# Designing a minibinder for a DNA repair methyltransferase

The target is a methylated-DNA--protein-cysteine methyltransferase from Bacillota: MIEYAFYDFEFGILEIGYTNTAVVLLKPVEKIDADNKPSALSDLAFEQVCEYLKGHRKTFDFPYELHGTDFQKKVWDALRRIPYGETRTYKEIAGAVGNPKASRAVGMANNKNPLIIVVPCHRVIGANGNLVGYAGGLDMKKALLELERKEVW

The starting binder has 93 residues: MENEFIVYPLELENGTMDVFVLDLEEGTLYAEEIPLDPNRTPEEIAEEVLSDEEAAEIPVTLEELEEFIEELAKEGPGEGIEEIEKSRVKVER

Folding the sequences together gives this model.
Amino acid sequence: MIEYAFYDFEFGILEIGYTNTAVVLLKPVEKIDADNKPSALSDLAFEQVCEYLKGHRKTFDFPYELHGTDFQKKVWDALRRIPYGETRTYKEIAGAVGNPKASRAVGMANNKNPLIIVVPCHRVIGANGNLVGYAGGLDMKKALLELERKEVW
Amino acid sequence: MENEFIVYPLELENGTMDVFVLDLEEGTLYAEEIPLDPNRTPEEIAEEVLSDEEAAEIPVTLEELEEFIEELAKEGPGEGIEEIEKSRVKVER
Repeated sequence: MIEYAFYDFEFGILEIGYTNTAVVLLKPVEKIDADNKPSALSDLAFEQVCEYLKGHRKTFDFPYELHGTDFQKKVWDALRRIPYGETRTYKEIAGAVGNPKASRAVGMANNKNPLIIVVPCHRVIGANGNLVGYAGGLDMKKALLELERKEVW
Repeated sequence: MENEFIVYPLELENGTMDVFVLDLEEGTLYAEEIPLDPNRTPEEIAEEVLSDEEAAEIPVTLEELEEFIEELAKEGPGEGIEEIEKSRVKVER
């Protein structure tokens, strides 16, 4: 059973979906459309997101689970290997998952990322630097990239 | 005997096309970059993508696909998308 908690943050409202063991959803939403049930787990996840947004956290250690097709999981795994402050192109990720013809499908998998920030879909950009296919919207993607650029040291 | 598919071939300036093929009965998107061949029909394009075991598979609704295509049309990754032509086809699976 999935419970939901909602938090105000600088990009609007953050929805965190969780089971009794793991976070399974973390995304911005425009409105609260479920019962708001904060828990110790959702509060912990939100705290770590806030620490990241302040530039004080680069990695996450709350429990989470990713669910999707084999292709989606391969993409999300490849995204998690992109170091903080670095970027990759959609074509580079397609190559890393063993499917070099799939750059646009990587963009779709990036867009359907269930756990923004934790799975760093904001770190994938177009070959010319264009920002396409981000689950949290392009303004947020720009802001996260700028945050990470300033904190690389 | 036959499934209905939506085919979105996105023709690119570099002489290739990005093809999205959505199986409307399964709700599964198949996606692949293939060479541009102006003589292929939408049915032939779909058959080529569906026969490639390495084509990416993602569960997607038609609405989600169309929103993503709109995003690509606005801000494509450095390559001008020259033409988008949606087709609905039936292909044997």

The site centres on the target's helical stretch from S103 to K112, flanked by T69, F71 and Q72 on one side and the loop around V132 on the other. All structures and outcomes here are computed, not measured.

## 1. Is the binder improved by P59→I?

It appears so: predicted binding strengthens, and this becomes the working design. In the binder's fourth strand, proline rests against target Q72 and makes a backbone hydrogen bond to target K112. Isoleucine instead lies against target T69 and bonds through its backbone to Q72. The amide hydrogen that proline lacks may help.

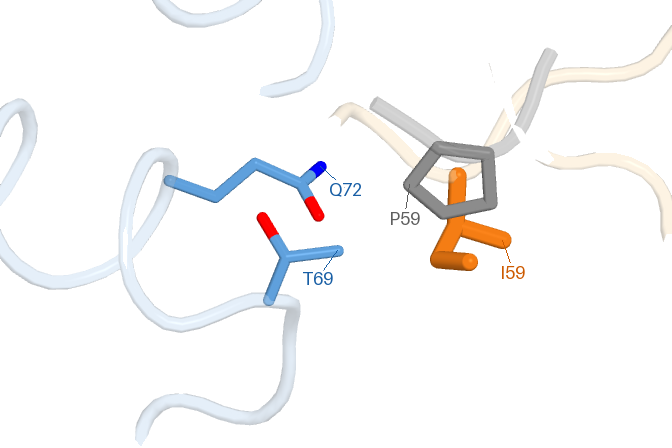
P59→I beside target T69 and Q72, with the old side chain gray, the new one orange and target residues blue. Each close-up shows one of several predicted models, with close polar atoms joined by dashes; the description keeps to bonds found in a majority of the models.

## 2. What would you expect E75→N to do to binding?

Probably weaken it, so the edit is dropped. Glutamate in the binder's second helix leans on target V132, which the shorter asparagine hardly reaches. Binder E71 gains a hydrogen bond to the backbone of target G133, apparently without compensating.

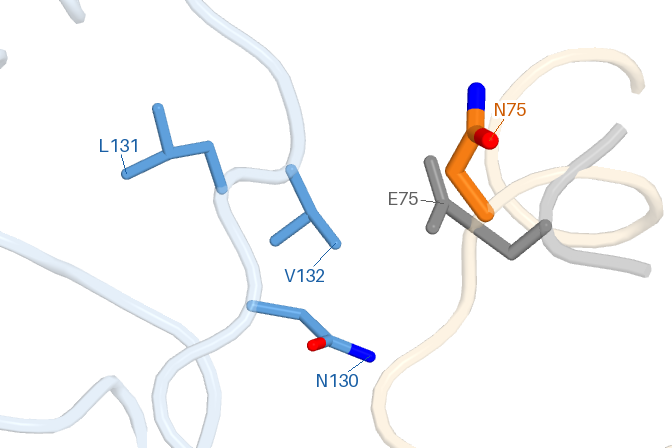
E75→N near target N130, L131 and V132.

## 3. Is binding lost with A56→I/I59→L?

Yes, predicted binding declines, and neither edit stays. In the fourth strand, I56 keeps alanine's contact with target F71 and adds target N99 and A105, while L59 preserves isoleucine's contacts. The contacts do not explain the decline.

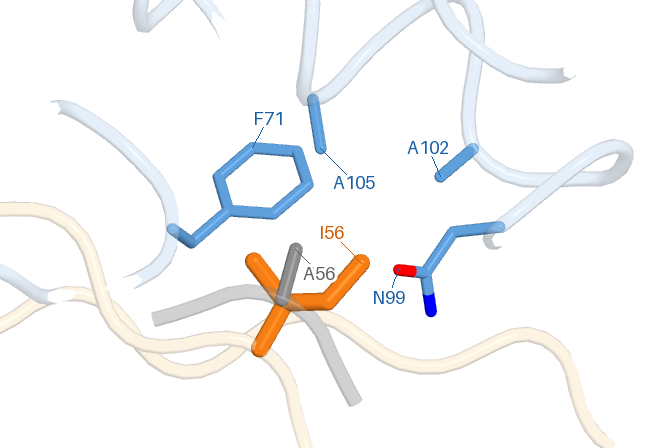
A56→I among target F71, N99 and A105.

## 4. How does binding fare with E57→K/P77→M?

It improves in the model, and both edits join the working design. K57 keeps the backbone hydrogen bond to target T69 and now also rests against it. Loop residue P77 has no steady partner, whereas methionine reaches target Y90, R104, G107 and V132 and bonds to R104's backbone. Its flexible, nonpolar chain plausibly suits this patch, though either edit could account for the gain.

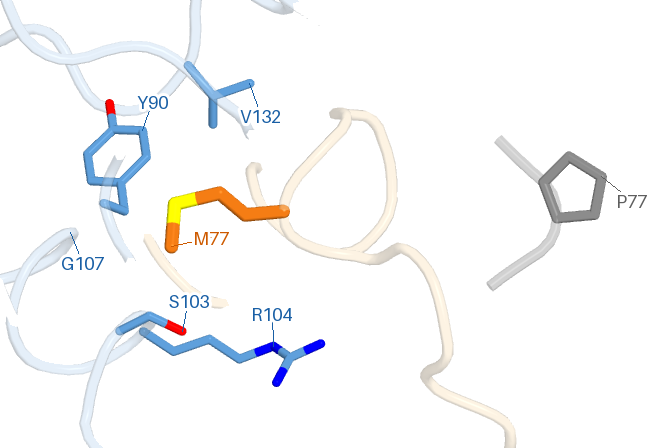
P77→M among target Y90, R104, G107 and V132, with the old binder laid onto the new pose.

## 5. Tighter or looser binding after E64→L/F68→Y?

Much looser, the model predicts, so these second-helix edits are discarded. Leucine forfeits E64's salt bridge to target K112. Tyrosine stays against target G107 and M108, adding G133 and a hydrogen bond to R104's backbone, but binder M77 loses its packing against target Y90 and R104. Either the missing charge or a disruptive hydroxyl could be responsible.

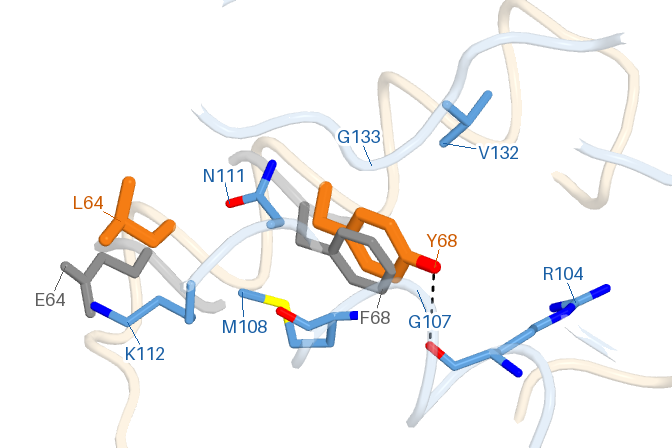
F68→Y and E64→L near target R104, M108, K112 and G133.

## 6. Is the binder improved by V60→E/G76→Y?

It appears not; predicted binding worsens greatly, and the pair is dropped. In the binder's loops, V60 lies against target M108 and K112, while G76 grazes target N130 and V132. The variant cannot be placed reliably. A charge beside methionine may be costly, as may a ring replacing glycine.

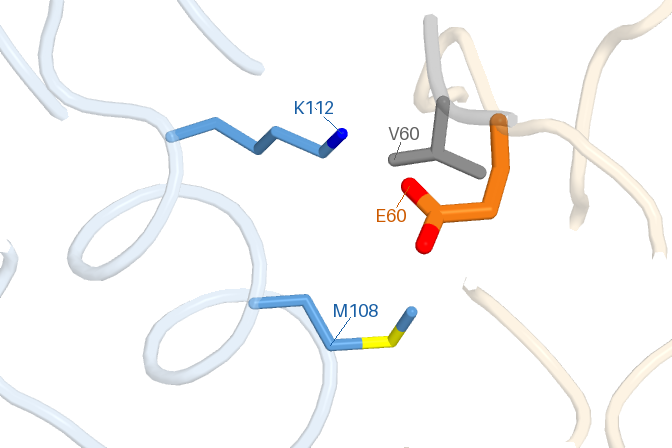
V60→E beside target M108 and K112.

## 7. What should I58→K/E71→Y do to binding?

Probably weaken it sharply, so the working design stands. Binder I58 nestles among target F71, Q72, A105 and M108, and binder E71 hydrogen-bonds to the backbone of target G133. The variant's position is uncertain. Burying lysine in that largely nonpolar pocket is a plausible cause, but the tyrosine may contribute.

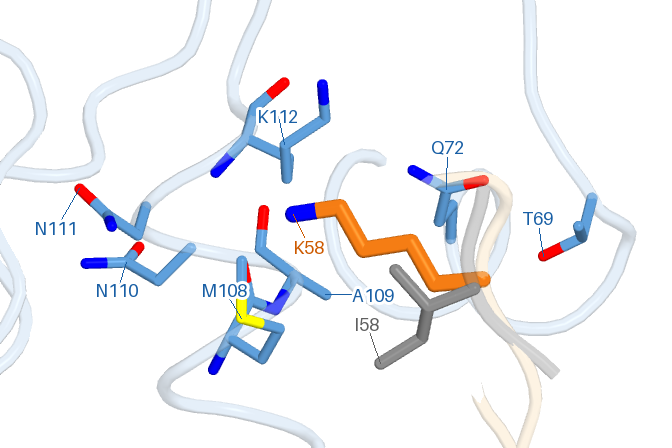
I58→K near target Q72, M108 and A109, with the variant laid onto the earlier design's pose.

## 8. Is binding lost with V60→A/G78→D?

No, the model predicts a gain, and both edits are carried forward. Alanine only brushes target M108 and K112, where valine sits snugly. Loop residue G78 has no steady contact, but aspartate hydrogen-bonds to target S103. Binder L29 also meets target M108, and binder E71 meets target V132. The new bond may help, or the smaller side chain may let the surfaces settle together.

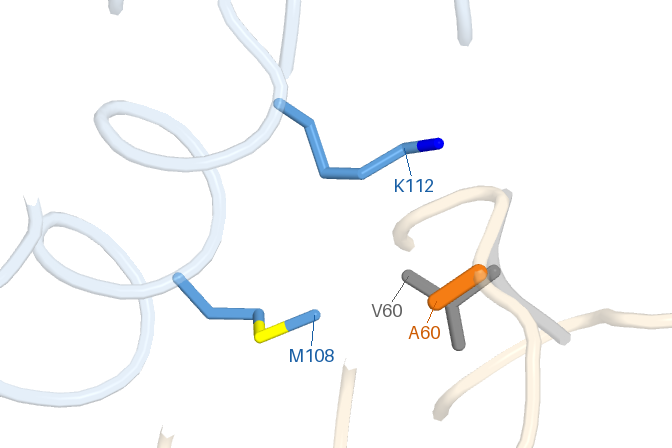
V60→A beside target M108 and K112.

## 9. What is the binding outcome of I59→P?

Predicted binding is severely impaired, so isoleucine stays. Proline restores the backbone bond to target K112 but gives up the one to Q72, and neither it nor binder K57 nestles against target T69. Binder F68 also loses target R104. This supports the idea that the strand needs an ordinary backbone amide here.

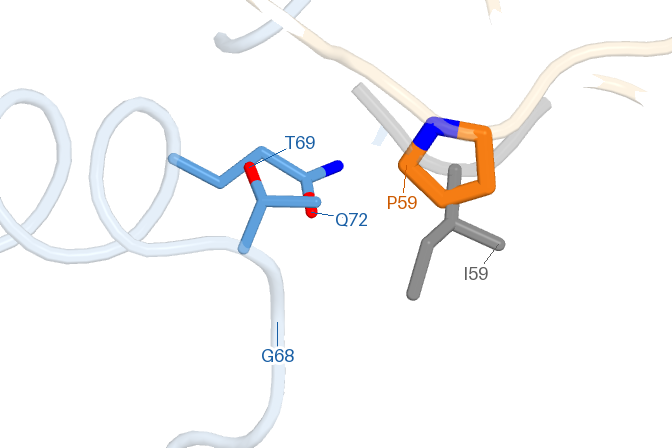
I59→P near target G68, T69 and Q72.

## 10. Tighter or looser binding after A56→V/S87→T?

Neither, really, according to the model, and the pair is not kept. Valine touches target F71 just as alanine does. Position 87, in the binder's sixth strand, has no lasting target contact as serine or threonine.

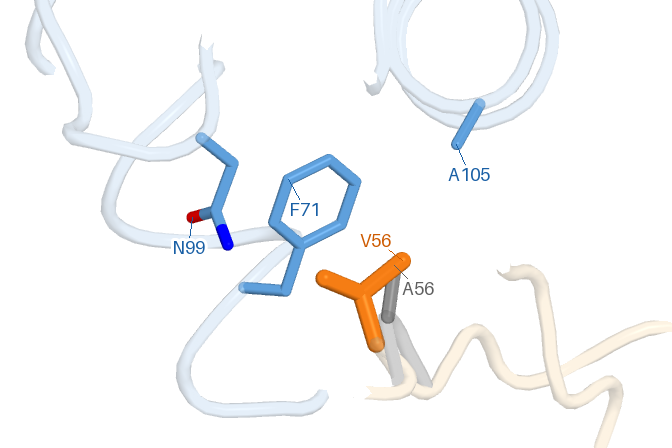
A56→V near target F71, N99 and A105.

## 11. Is the binder improved by A56→V alone?

It appears not; predicted binding is far worse, and alanine stays against target F71. The variant has no dependable placement. This is surprising, since the same valine is tolerated alongside S87→T, and the contacts offer no explanation. Any size limit at position 56 is therefore tentative.

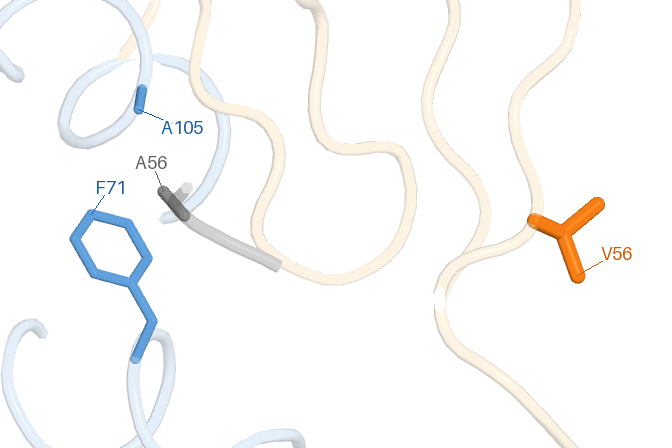
A56→V near target F71 and A105, with the variant laid onto the earlier design's pose.

## 12. What would you expect from I58→Y/I59→Y?

Probably much weaker binding, so both isoleucines remain. I58 fills the pocket between target F71 and M108, while I59 engages target T69 and Q72. With tyrosines, the model finds no convincing arrangement. Two neighbouring rings may be too bulky for this strand to seat.

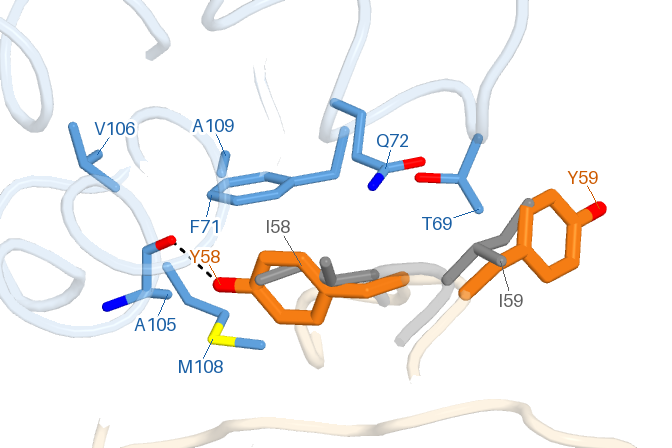
I58→Y and I59→Y near target T69, F71, Q72 and M108.

## 13. Is binding lost with L72→F/E79→Y?

Yes, predicted binding declines steeply, and the edits are dropped. In the binder's second helix, L72 touches target R104 and V132; phenylalanine keeps V132 but trades R104 for Y90 and G133. Y79 loses glutamate's backbone bond to target R104. Binder F68 also leaves R104, and binder E71 leaves target V132 and G133. Loosening the grip around the arginine may be the cost.

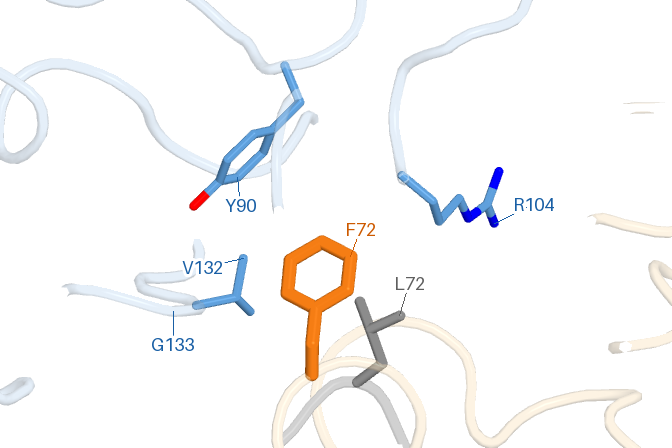
L72→F among target Y90, R104, V132 and G133.

## 14. How does binding fare with I58→W/E79→Y?

It is heavily impaired in the model, so neither edit is adopted. No reliable complex emerges. Tryptophan may overfill I58's pocket by target F71 and M108, but E79, whose backbone bonds to target R104, changes too, so the cause remains open.

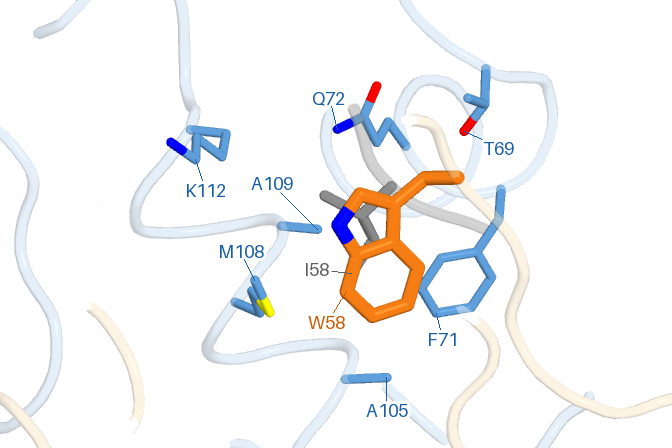
I58→W near target F71, Q72, A105 and M108.

## 15. Tighter or looser binding after E33→Q/K57→I?

Far looser, by prediction, and the working design is unchanged. E33, in the binder's third strand, lies against target K101, while K57 rests on and bonds to target T69. The variant's placement is doubtful. Removing a negative charge beside lysine could hurt, as could a branched side chain beside T69.

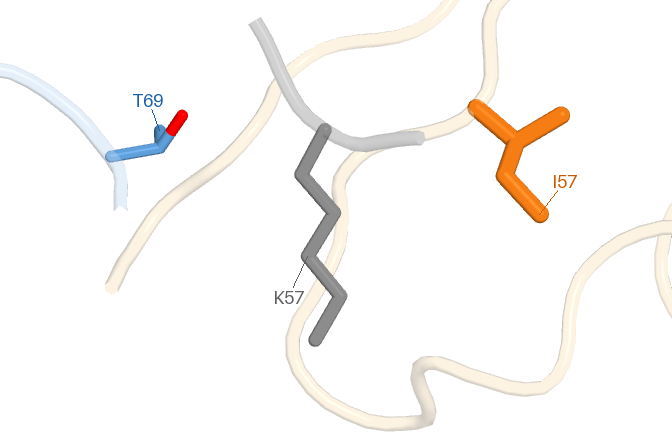
K57→I beside target T69, with the variant laid onto the earlier design's pose.

## 16. Is the binder improved by L12→V/L65→S?

It appears not; predicted binding falls sharply, and both leucines stay. L12, in the first strand, touches target R104, while L65, in the second helix, only skims target M108. The model cannot dock the variant with confidence. Shrinking both may undermine the binder's own core.

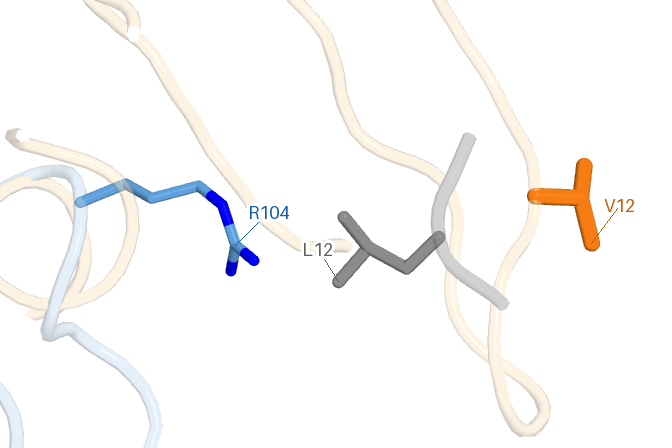
L12→V beside target R104, with the variant laid onto the earlier design's pose.

## What does this target want from a binder?

Design 8 is the best overall, combining E57→K/P59→I/V60→A/P77→M/G78→D. Its interface is confidently modelled, and its predicted binding is far better than the start's.

Its sequence is: MENEFIVYPLELENGTMDVFVLDLEEGTLYAEEIPLDPNRTPEEIAEEVLSDEEAAKIIATLEELEEFIEELAKEGMDEGIEEIEKSRVKVER

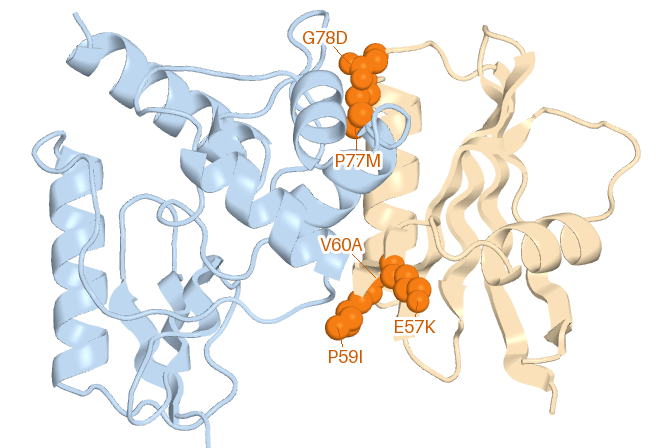
The final complex, with the target pale blue, the binder pale orange and side chains that differ from the start as orange spheres.

The predictions favor a strand running past target T69 and Q72, with backbone hydrogen bonds from binder K57 and I59 and a compact hydrophobic I58 between target F71 and M108. Alanine suffices at binder positions 56 and 60.

They also favor surrounding target R104 with the binder's nonpolar L12, F20, F68, L72 and M77, plus a salt bridge from D18. Acidic binder residues suit the polar edges: E64 by target K112, E33 by K101 and D78 by S103. Binder E75 supplies the length to reach target V132.

The predictions argue against proline at binder position 59 and asparagine at 75. Charge or large rings at 58, loss of the acid at 64 and extra bulk at 68 or 72 also look unfavorable, though each is seen only alongside another edit.